# A helical minibinder against quinol monooxygenase YgiN

Target, the bacterial quinol monooxygenase YgiN: MIKVIAKSFPKEGKVENILELSKELVKETLKENGCIKYEMYQDIKDPNVLIMIEEWETIEDLNSHMASEHFKRIVPKIGEYREKDSEISVCKKLI

Starting binder, 74 residues: GKNLEGLSIEEFFEEAKEYFNEALKIYEEAEEKGDKEAADKAFELMADIYSDAINGRGFPEKYMKRIVEIAESQ

Co-folded model of the target and the binder:
């Protein structure tokens, strides 16, 4: 099981733009084989920090996710609304 | 949008997929051999490829160099 924690930093005033794109991304990603969890959160103390929590059965499932039509179409569009690069942690489960 | 100096978005993601698959092969071989160091480096490379795909960047020359270094360490 692979956990991904992806913290993103929207441009000022662009949180809703990312949220709208993310709704479709989440809907399609949850249909993928091997996707266990794909949910977006906002930091309670910093509304300009959005966090995607992903869980995948295998590391191979990340490659399939990157190759999906919805990833290739939507993820670059989300990128246009970010102030800076997302900070991404790809984690193995230890416990 | 183009990245990687003139690559189409489709070409960019195809390259990311190819490098990920190479790193995955090395990861699986290292795990089978019990070579923890190579396995950790291959996992790190896969994680970096995923991160770069999300952020719309990739440096194929750097990925190839890392793949070769891990393979030679085995």
């Amino acid at each position: 099981m692979i956990k991904v924690i992806a913290k993103s930093f929207p441009k000022e005033g662009k949180v809703e733009n990312i949220l709208e794109l993310s709704k479709e991304l989440v809907k399609e990603t949850l249909k993928e084989n091997g996707c266990i969890k794909y949910e977006m959160y906002q930091d309670i103390k910093d509304p300009n920090v959005l966090i995607m929590i992903e869980e995948w059965e295998t590391i191979e499932d990340l490659n399939s996710h990157m190759a999906s039509e919805h990833f290739k179409r939507i993820v670059p569009k989300i990128g246009e609304y970010r102030e800076k690069d997302s900070e991404i942690s790809v984690c193995k489960k230890l416990i | 949008g183009k990245n990687l100096e003139g690559l189409s978005i489709e070409e960019f993601f195809e390259e990311a997929k190819e490098y990920f698959n190479e790193a995955l092969k090395i990861y699986e071989e290292a795990e089978e051999k019990g070579d923890k160091e190579a396995a950790d480096k291959a996992f790190e490379l896969m994680a970096d490829i995923y991160s770069d795909a999300i952020n719309g960047r990739g440096f194929p020359e750097k990925y190839m160099k890392r793949i070769v270094e891990i393979a030679e360490s085995q």

The site on YgiN has a helical side, running from Ile59 through Met66 and Phe71 to Pro76, and a strand side that includes Glu54, Ile88, Val90 and Lys92. A nearby target loop presents Arg82, Asp85 and Ser86. The binder's first helix lies along the helical side, while its second spans both sides and reaches the loop.

Nothing here is measured in an experiment: all structures and binding effects are computational predictions. Each mutant is made from, and compared with, the best design so far, called the working design.

## Around target Ile59 and Glu54

Tyr27Trp is predicted to keep the binder's affinity about the same. In the first helix, Tyr27 only grazes target Lys92, whereas the larger indole settles against target Ile59. The new hydrophobic contact brings no clear advantage, so the working design keeps its tyrosine.

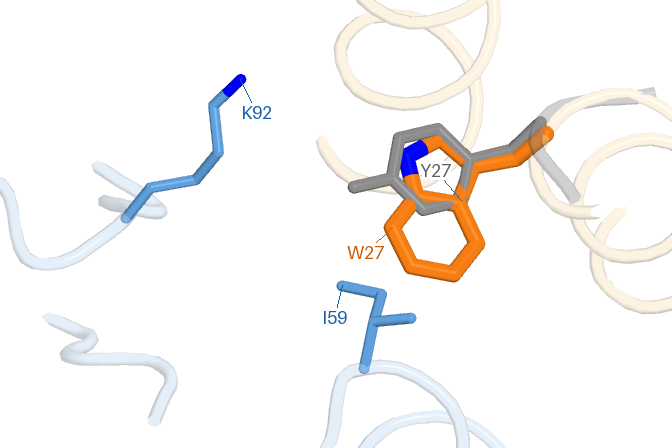
Tyr27Trp near target Ile59 and Lys92, with the old side chain gray, the new one orange and target residues blue. Dashes in these pictures mark polar contacts in a single prediction; the text counts only contacts that most of the models share.

The Met46Leu and Tyr50Arg mutant is thought to be far less able to bind. Both positions lie in the second helix, and leucine retains the methionine's contact with target Ile59. Tyr50 nestles among target Val4, Leu62, His65, Met66 and Phe71 and hydrogen-bonds to target Glu54. Arginine forms a salt bridge with that glutamate but, of the other neighbours, keeps only Leu62. Binder Ile49 and Ala53 also lose touch with target Met66. A charge pair is probably poor compensation for an aromatic ring in so hydrophobic a pocket, though neither substitution is tested alone.

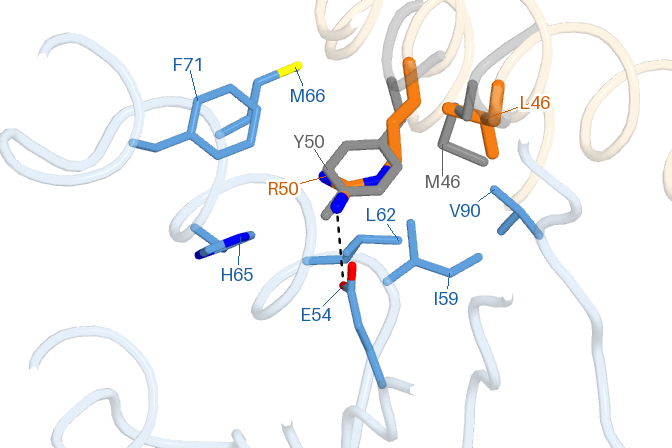
Tyr50Arg and Met46Leu with target Glu54, Ile59, Leu62, His65, Met66, Phe71 and Val90.

## The strand edge and the adjoining loop

Introducing Ala47Glu into the second helix lowers predicted affinity. The alanine rests against target Val90; glutamate keeps that contact and adds a hydrogen bond to the valine's backbone. Meanwhile, binder Asp40 loses its salt bridge with target Lys92. The cost of stripping water from a carboxylate beside a hydrophobic strand may outweigh the added bond.

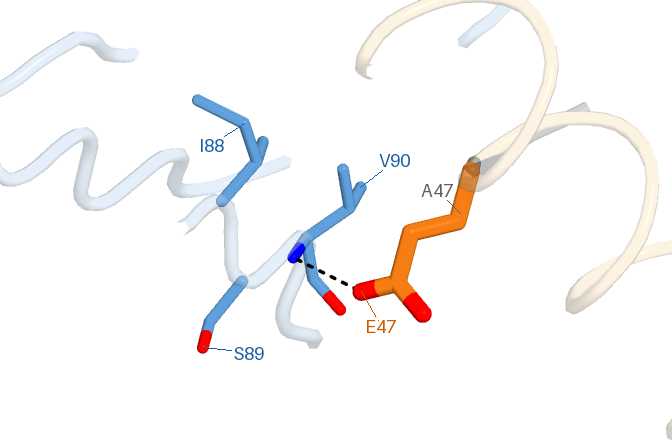
Ala47Glu beside target Ile88, Ser89 and Val90.

For Asn55Met, the computed binding outlook is likely neutral. Asn55, at the end of the second helix, touches target Asp85 and hydrogen-bonds to target Arg82 and the backbone of Ser86. Methionine gives up those bonds but lies along the same residues and reaches target Ile88. Nonpolar contact seems able to stand in for polar bonding here, and the asparagine stays.

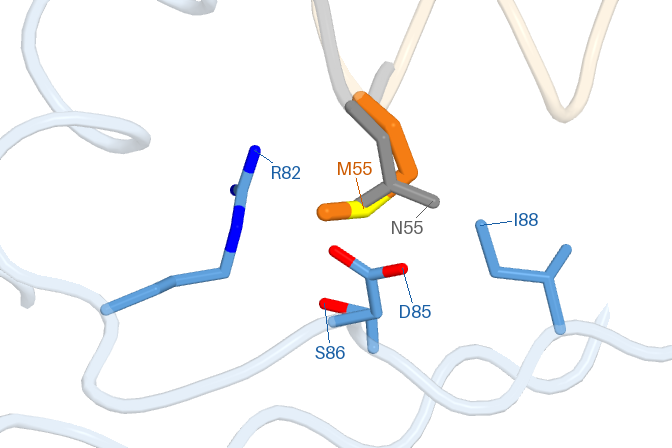
Asn55Met with target Arg82, Asp85, Ser86 and Ile88.

## The helical face and the periphery

Together, Lys17Ser and Ala53Tyr are predicted to leave affinity roughly unchanged. In the first helix, Lys17 only brushes target Asn63 and Ala67, while serine hydrogen-bonds to Asn63. In the second, Ala53 fits against target Met66 and Phe71, but the much larger tyrosine finds no lasting partner. A gain and a loss may cancel, or both may be minor. Neither substitution is kept.

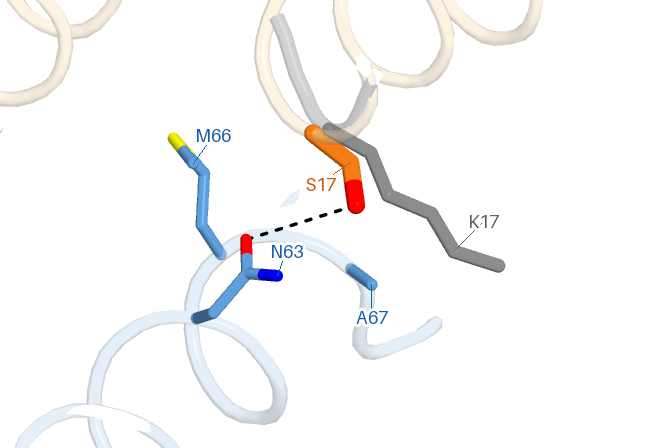
Lys17Ser near target Asn63, Met66 and Ala67.

The Glu10Asp and Arg57Asn mutant is expected to bind about as well as the working design. Glu10, in the first helix, forms a salt bridge with target Lys72 that the shorter aspartate does not sustain. Arg57, in the loop after the second helix, has a salt bridge with target Asp85, which asparagine replaces with a hydrogen bond. These charge pairs appear dispensable, perhaps because water competes well for charges at the rim of an interface. The working design is unchanged.

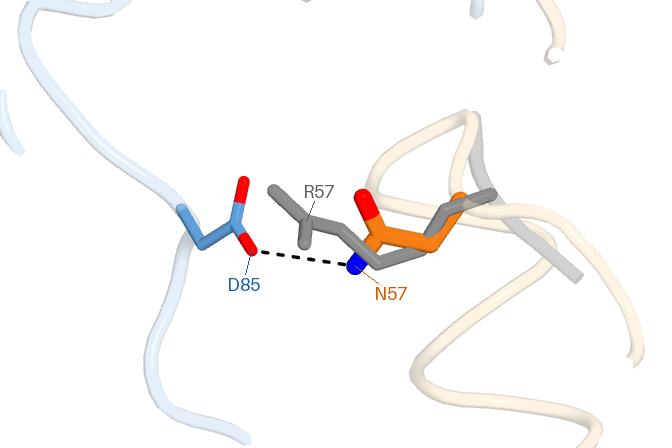
Arg57Asn with target Asp85.

Introducing Asn3Pro leaves predicted affinity much as it was. Neither residue makes a persistent target contact from the binder's N-terminal loop. Proline restricts the backbone, but with no evident benefit here, and it is not adopted.

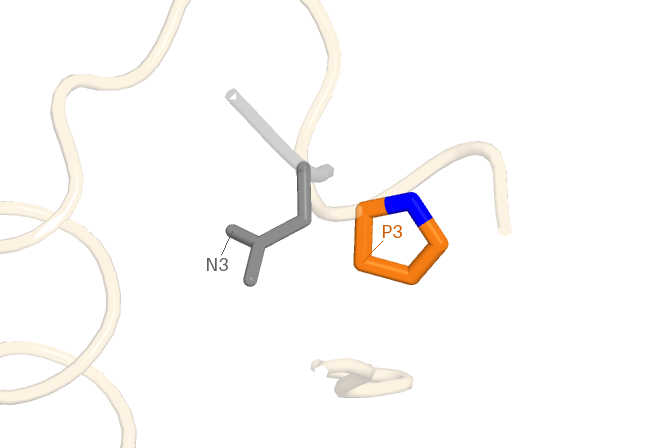
Asn3Pro, with the old binder laid onto the new pose and no target residue close enough to draw.

## Where the helical side meets the strands and loop

For Leu24Asn with Ala47Tyr, the computed binding outlook is strongly negative. Leu24, in the first helix, leans on target Glu60; asparagine instead brings a polar amide against hydrophobic target Ile59. Tyr47 spreads over target Ile88, Ser89 and Val90 and hydrogen-bonds to the Ile88 backbone. As with glutamate, a larger residue at binder position 47 adds contact in a poorer design. This suggests that the position suits a small side chain, although the lost leucine may share the responsibility.

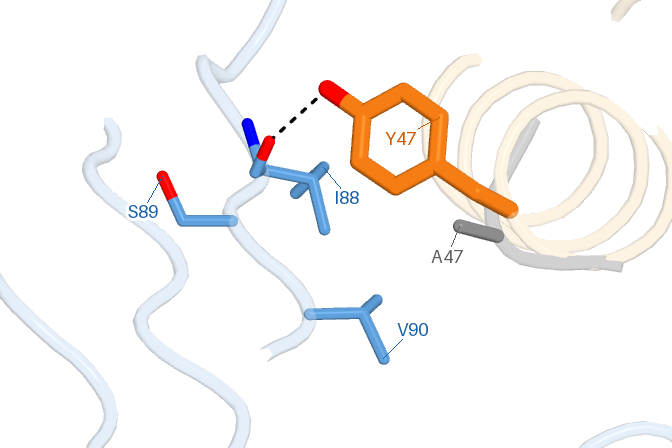
Ala47Tyr with target Ile88, Ser89 and Val90.

Phe13Gln combined with Asn55Trp is predicted to lower affinity. Phe13, in the first helix, covers target Phe71, Lys72 and Pro76, whereas glutamine touches only Lys72. Trp55 contacts target Asp85 and Ile88 and keeps the hydrogen bond to the Ser86 backbone, but loses the one to Arg82. Since methionine gives up that bond at no apparent cost, the missing Phe13 ring is the likelier cause. The bulk of tryptophan could also contribute.

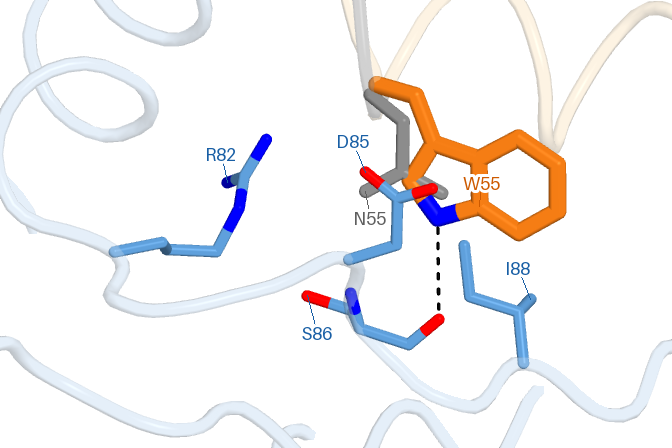
Asn55Trp with target Arg82, Asp85, Ser86 and Ile88.

## The second helix and the surface around target Ile59

The Ala38Leu and Asp52His mutant is thought to be less able to bind. Neither position, both in the second helix, engages the target consistently before or after. Binder Glu10 loses its salt bridge with target Lys72, but that loss is tolerated in the Glu10Asp mutant, so the contacts do not explain this result.

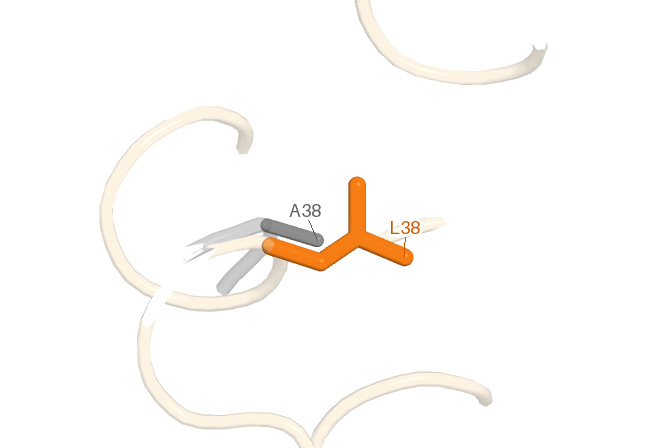
Ala38Leu, with no target residue close enough to draw.

Introducing Met46Ile keeps modelled affinity about level. The branched isoleucine meets target Ile59 just as the flexible methionine does, so hydrophobic character may matter more here than exact shape. This tolerance also points toward Tyr50Arg as the main liability in its earlier pairing with Met46Leu. Methionine is retained.

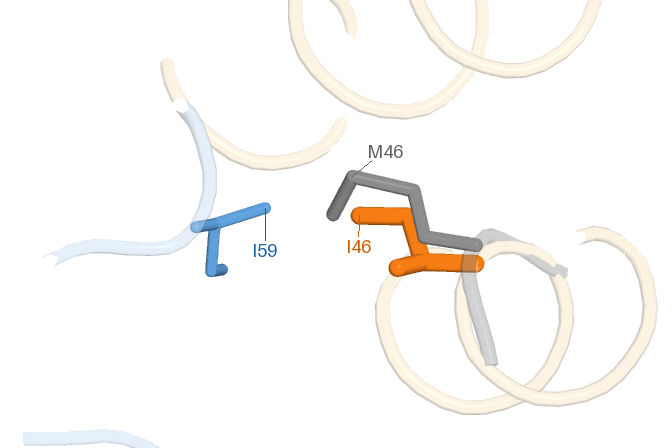
Met46Ile against target Ile59.

For Leu24Val, the computed binding outlook is likely negative. Leucine lies against target Glu60, while the shorter valine scarcely reaches either Glu60 or Ile59. Valine is also less favorable in a helix. Both this mutant and the one containing Leu24Asn are consistent with a need for leucine's hydrophobic reach.

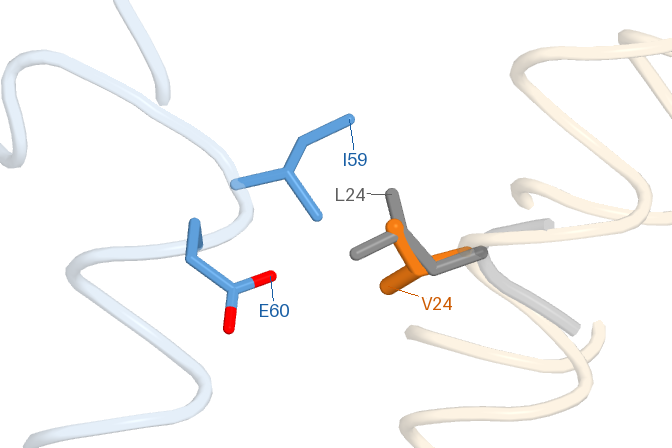
Leu24Val near target Ile59 and Glu60.

## Along the target helices, from Asn63 to Pro76

Ile9Leu together with Ile54Ala is predicted to raise affinity. At the start of the first helix, leucine preserves the contact with target Pro76. In the second helix, Ala54 gives up the isoleucine's contacts with target Phe71 and Ile88 but keeps the backbone hydrogen bond to Arg82. Along the first helix, binder Ala16, Lys17 and Leu24 now meet target Met66, Ala67 and Ile59, respectively.

Removing bulk may let the binder seat more closely, and both new residues favor helices more than isoleucine does. Their contributions cannot be separated, and both enter the working design.

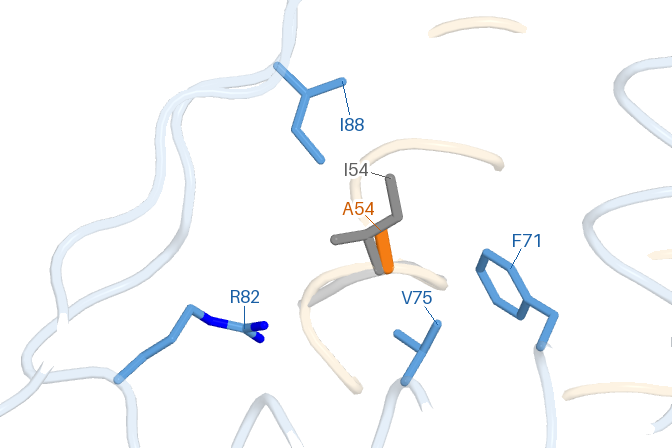
Ile54Ala with target Phe71, Val75, Arg82 and Ile88.

The Asn21Ser mutant is thought to be better able to bind than this new working design. Both side chains hydrogen-bond from the first helix to target Asn63, so the contacts offer no clear explanation. Serine may make the bond with less bulk and less flexibility to lose. It is carried forward alongside Leu9 and Ala54.

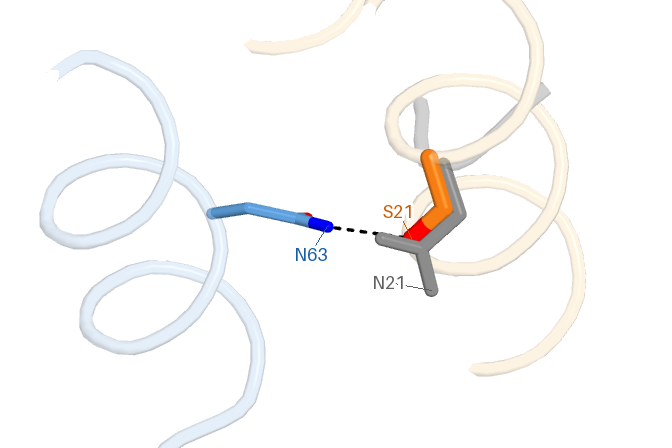
Asn21Ser with target Asn63.

Introducing Lys17Arg and Phe20Ala into the first helix lowers predicted affinity. Arginine keeps the lysine's contact with target Ala67, but a backbone hydrogen bond to Asn63 disappears. Phe20 fills the space among target Ile59, Leu62, Asn63 and Met66, where alanine only skims the last two. Binder Ser21 also loses its bond to Asn63. Removal of the ring is the most plausible cause, though it is not isolated, and both substitutions are set aside.

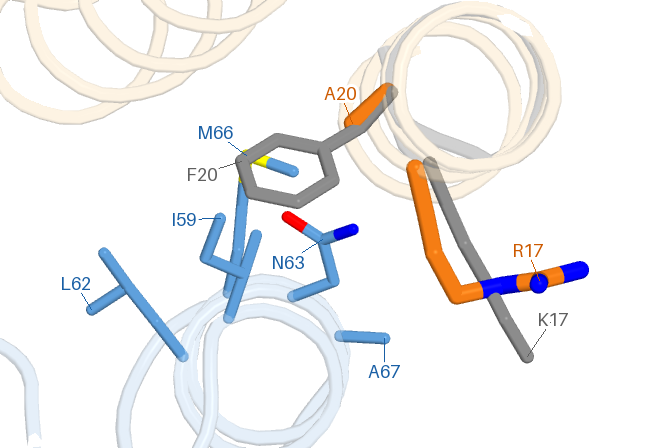
Lys17Arg and Phe20Ala with target Ile59, Leu62, Asn63, Met66 and Ala67.

For Phe13Leu with Ala54Gln, the computed binding outlook is likely negative. Leu13 still touches target Phe71 and Lys72 but no longer reaches Pro76. Gln54 keeps the backbone bond to target Arg82 and regains the contacts with Phe71 and Ile88 that isoleucine had. At the same time, binder Lys17 leaves target Ala67, and binder Leu24 and Tyr27 leave target Ile59. Renewed bulk at binder position 54 may unseat the first helix, the missing aromatic ring may matter, or both.

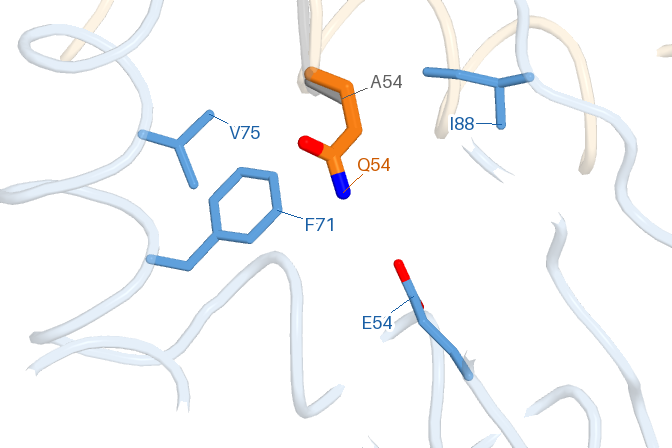
Ala54Gln with target Glu54, Phe71, Val75 and Ile88.

## What YgiN asks of a binder

The best design overall carries Ile9Leu, Asn21Ser and Ile54Ala. It is predicted to bind better than the starting binder, and its interface is modelled with confidence.

Final binder: GKNLEGLSLEEFFEEAKEYFSEALKIYEEAEEKGDKEAADKAFELMADIYSDAANGRGFPEKYMKRIVEIAESQ

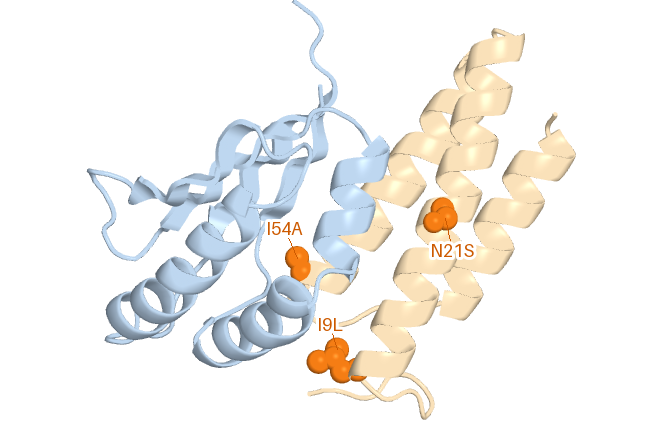
The final complex, with the target pale blue, the binder pale orange and the side chains that differ from the start as orange spheres.

The predictions favor an interface built on aromatic side chains. Binder Phe13 covers target Phe71 and Pro76, Phe20 sits among target Ile59, Leu62 and Met66, and Tyr50 combines hydrophobic contact with a hydrogen bond to target Glu54. Every mutant that replaces one of these fares worse, although each carries a second substitution. Binder Phe43, against target Ile2, Ile59, Val90 and Lys92, extends this surface but is untested.

Around these rings, the predictions favor leucine at binder position 24, a hydrophobic residue at 46, alanine at 47 and serine at 21 facing target Asn63. Leucine at binder position 9 and alanine at 54 are favored as a pair. There is more latitude at binder positions 27 and 55 and in the salt bridges made by Glu10 and Arg57.

The changes to avoid, by the same predictions, are removing the aromatic rings, shortening Leu24, and placing charge or bulk against target Val90. An added contact or hydrogen bond is not enough in itself: on this surface, a small side chain that fits can serve better than a large one that touches more.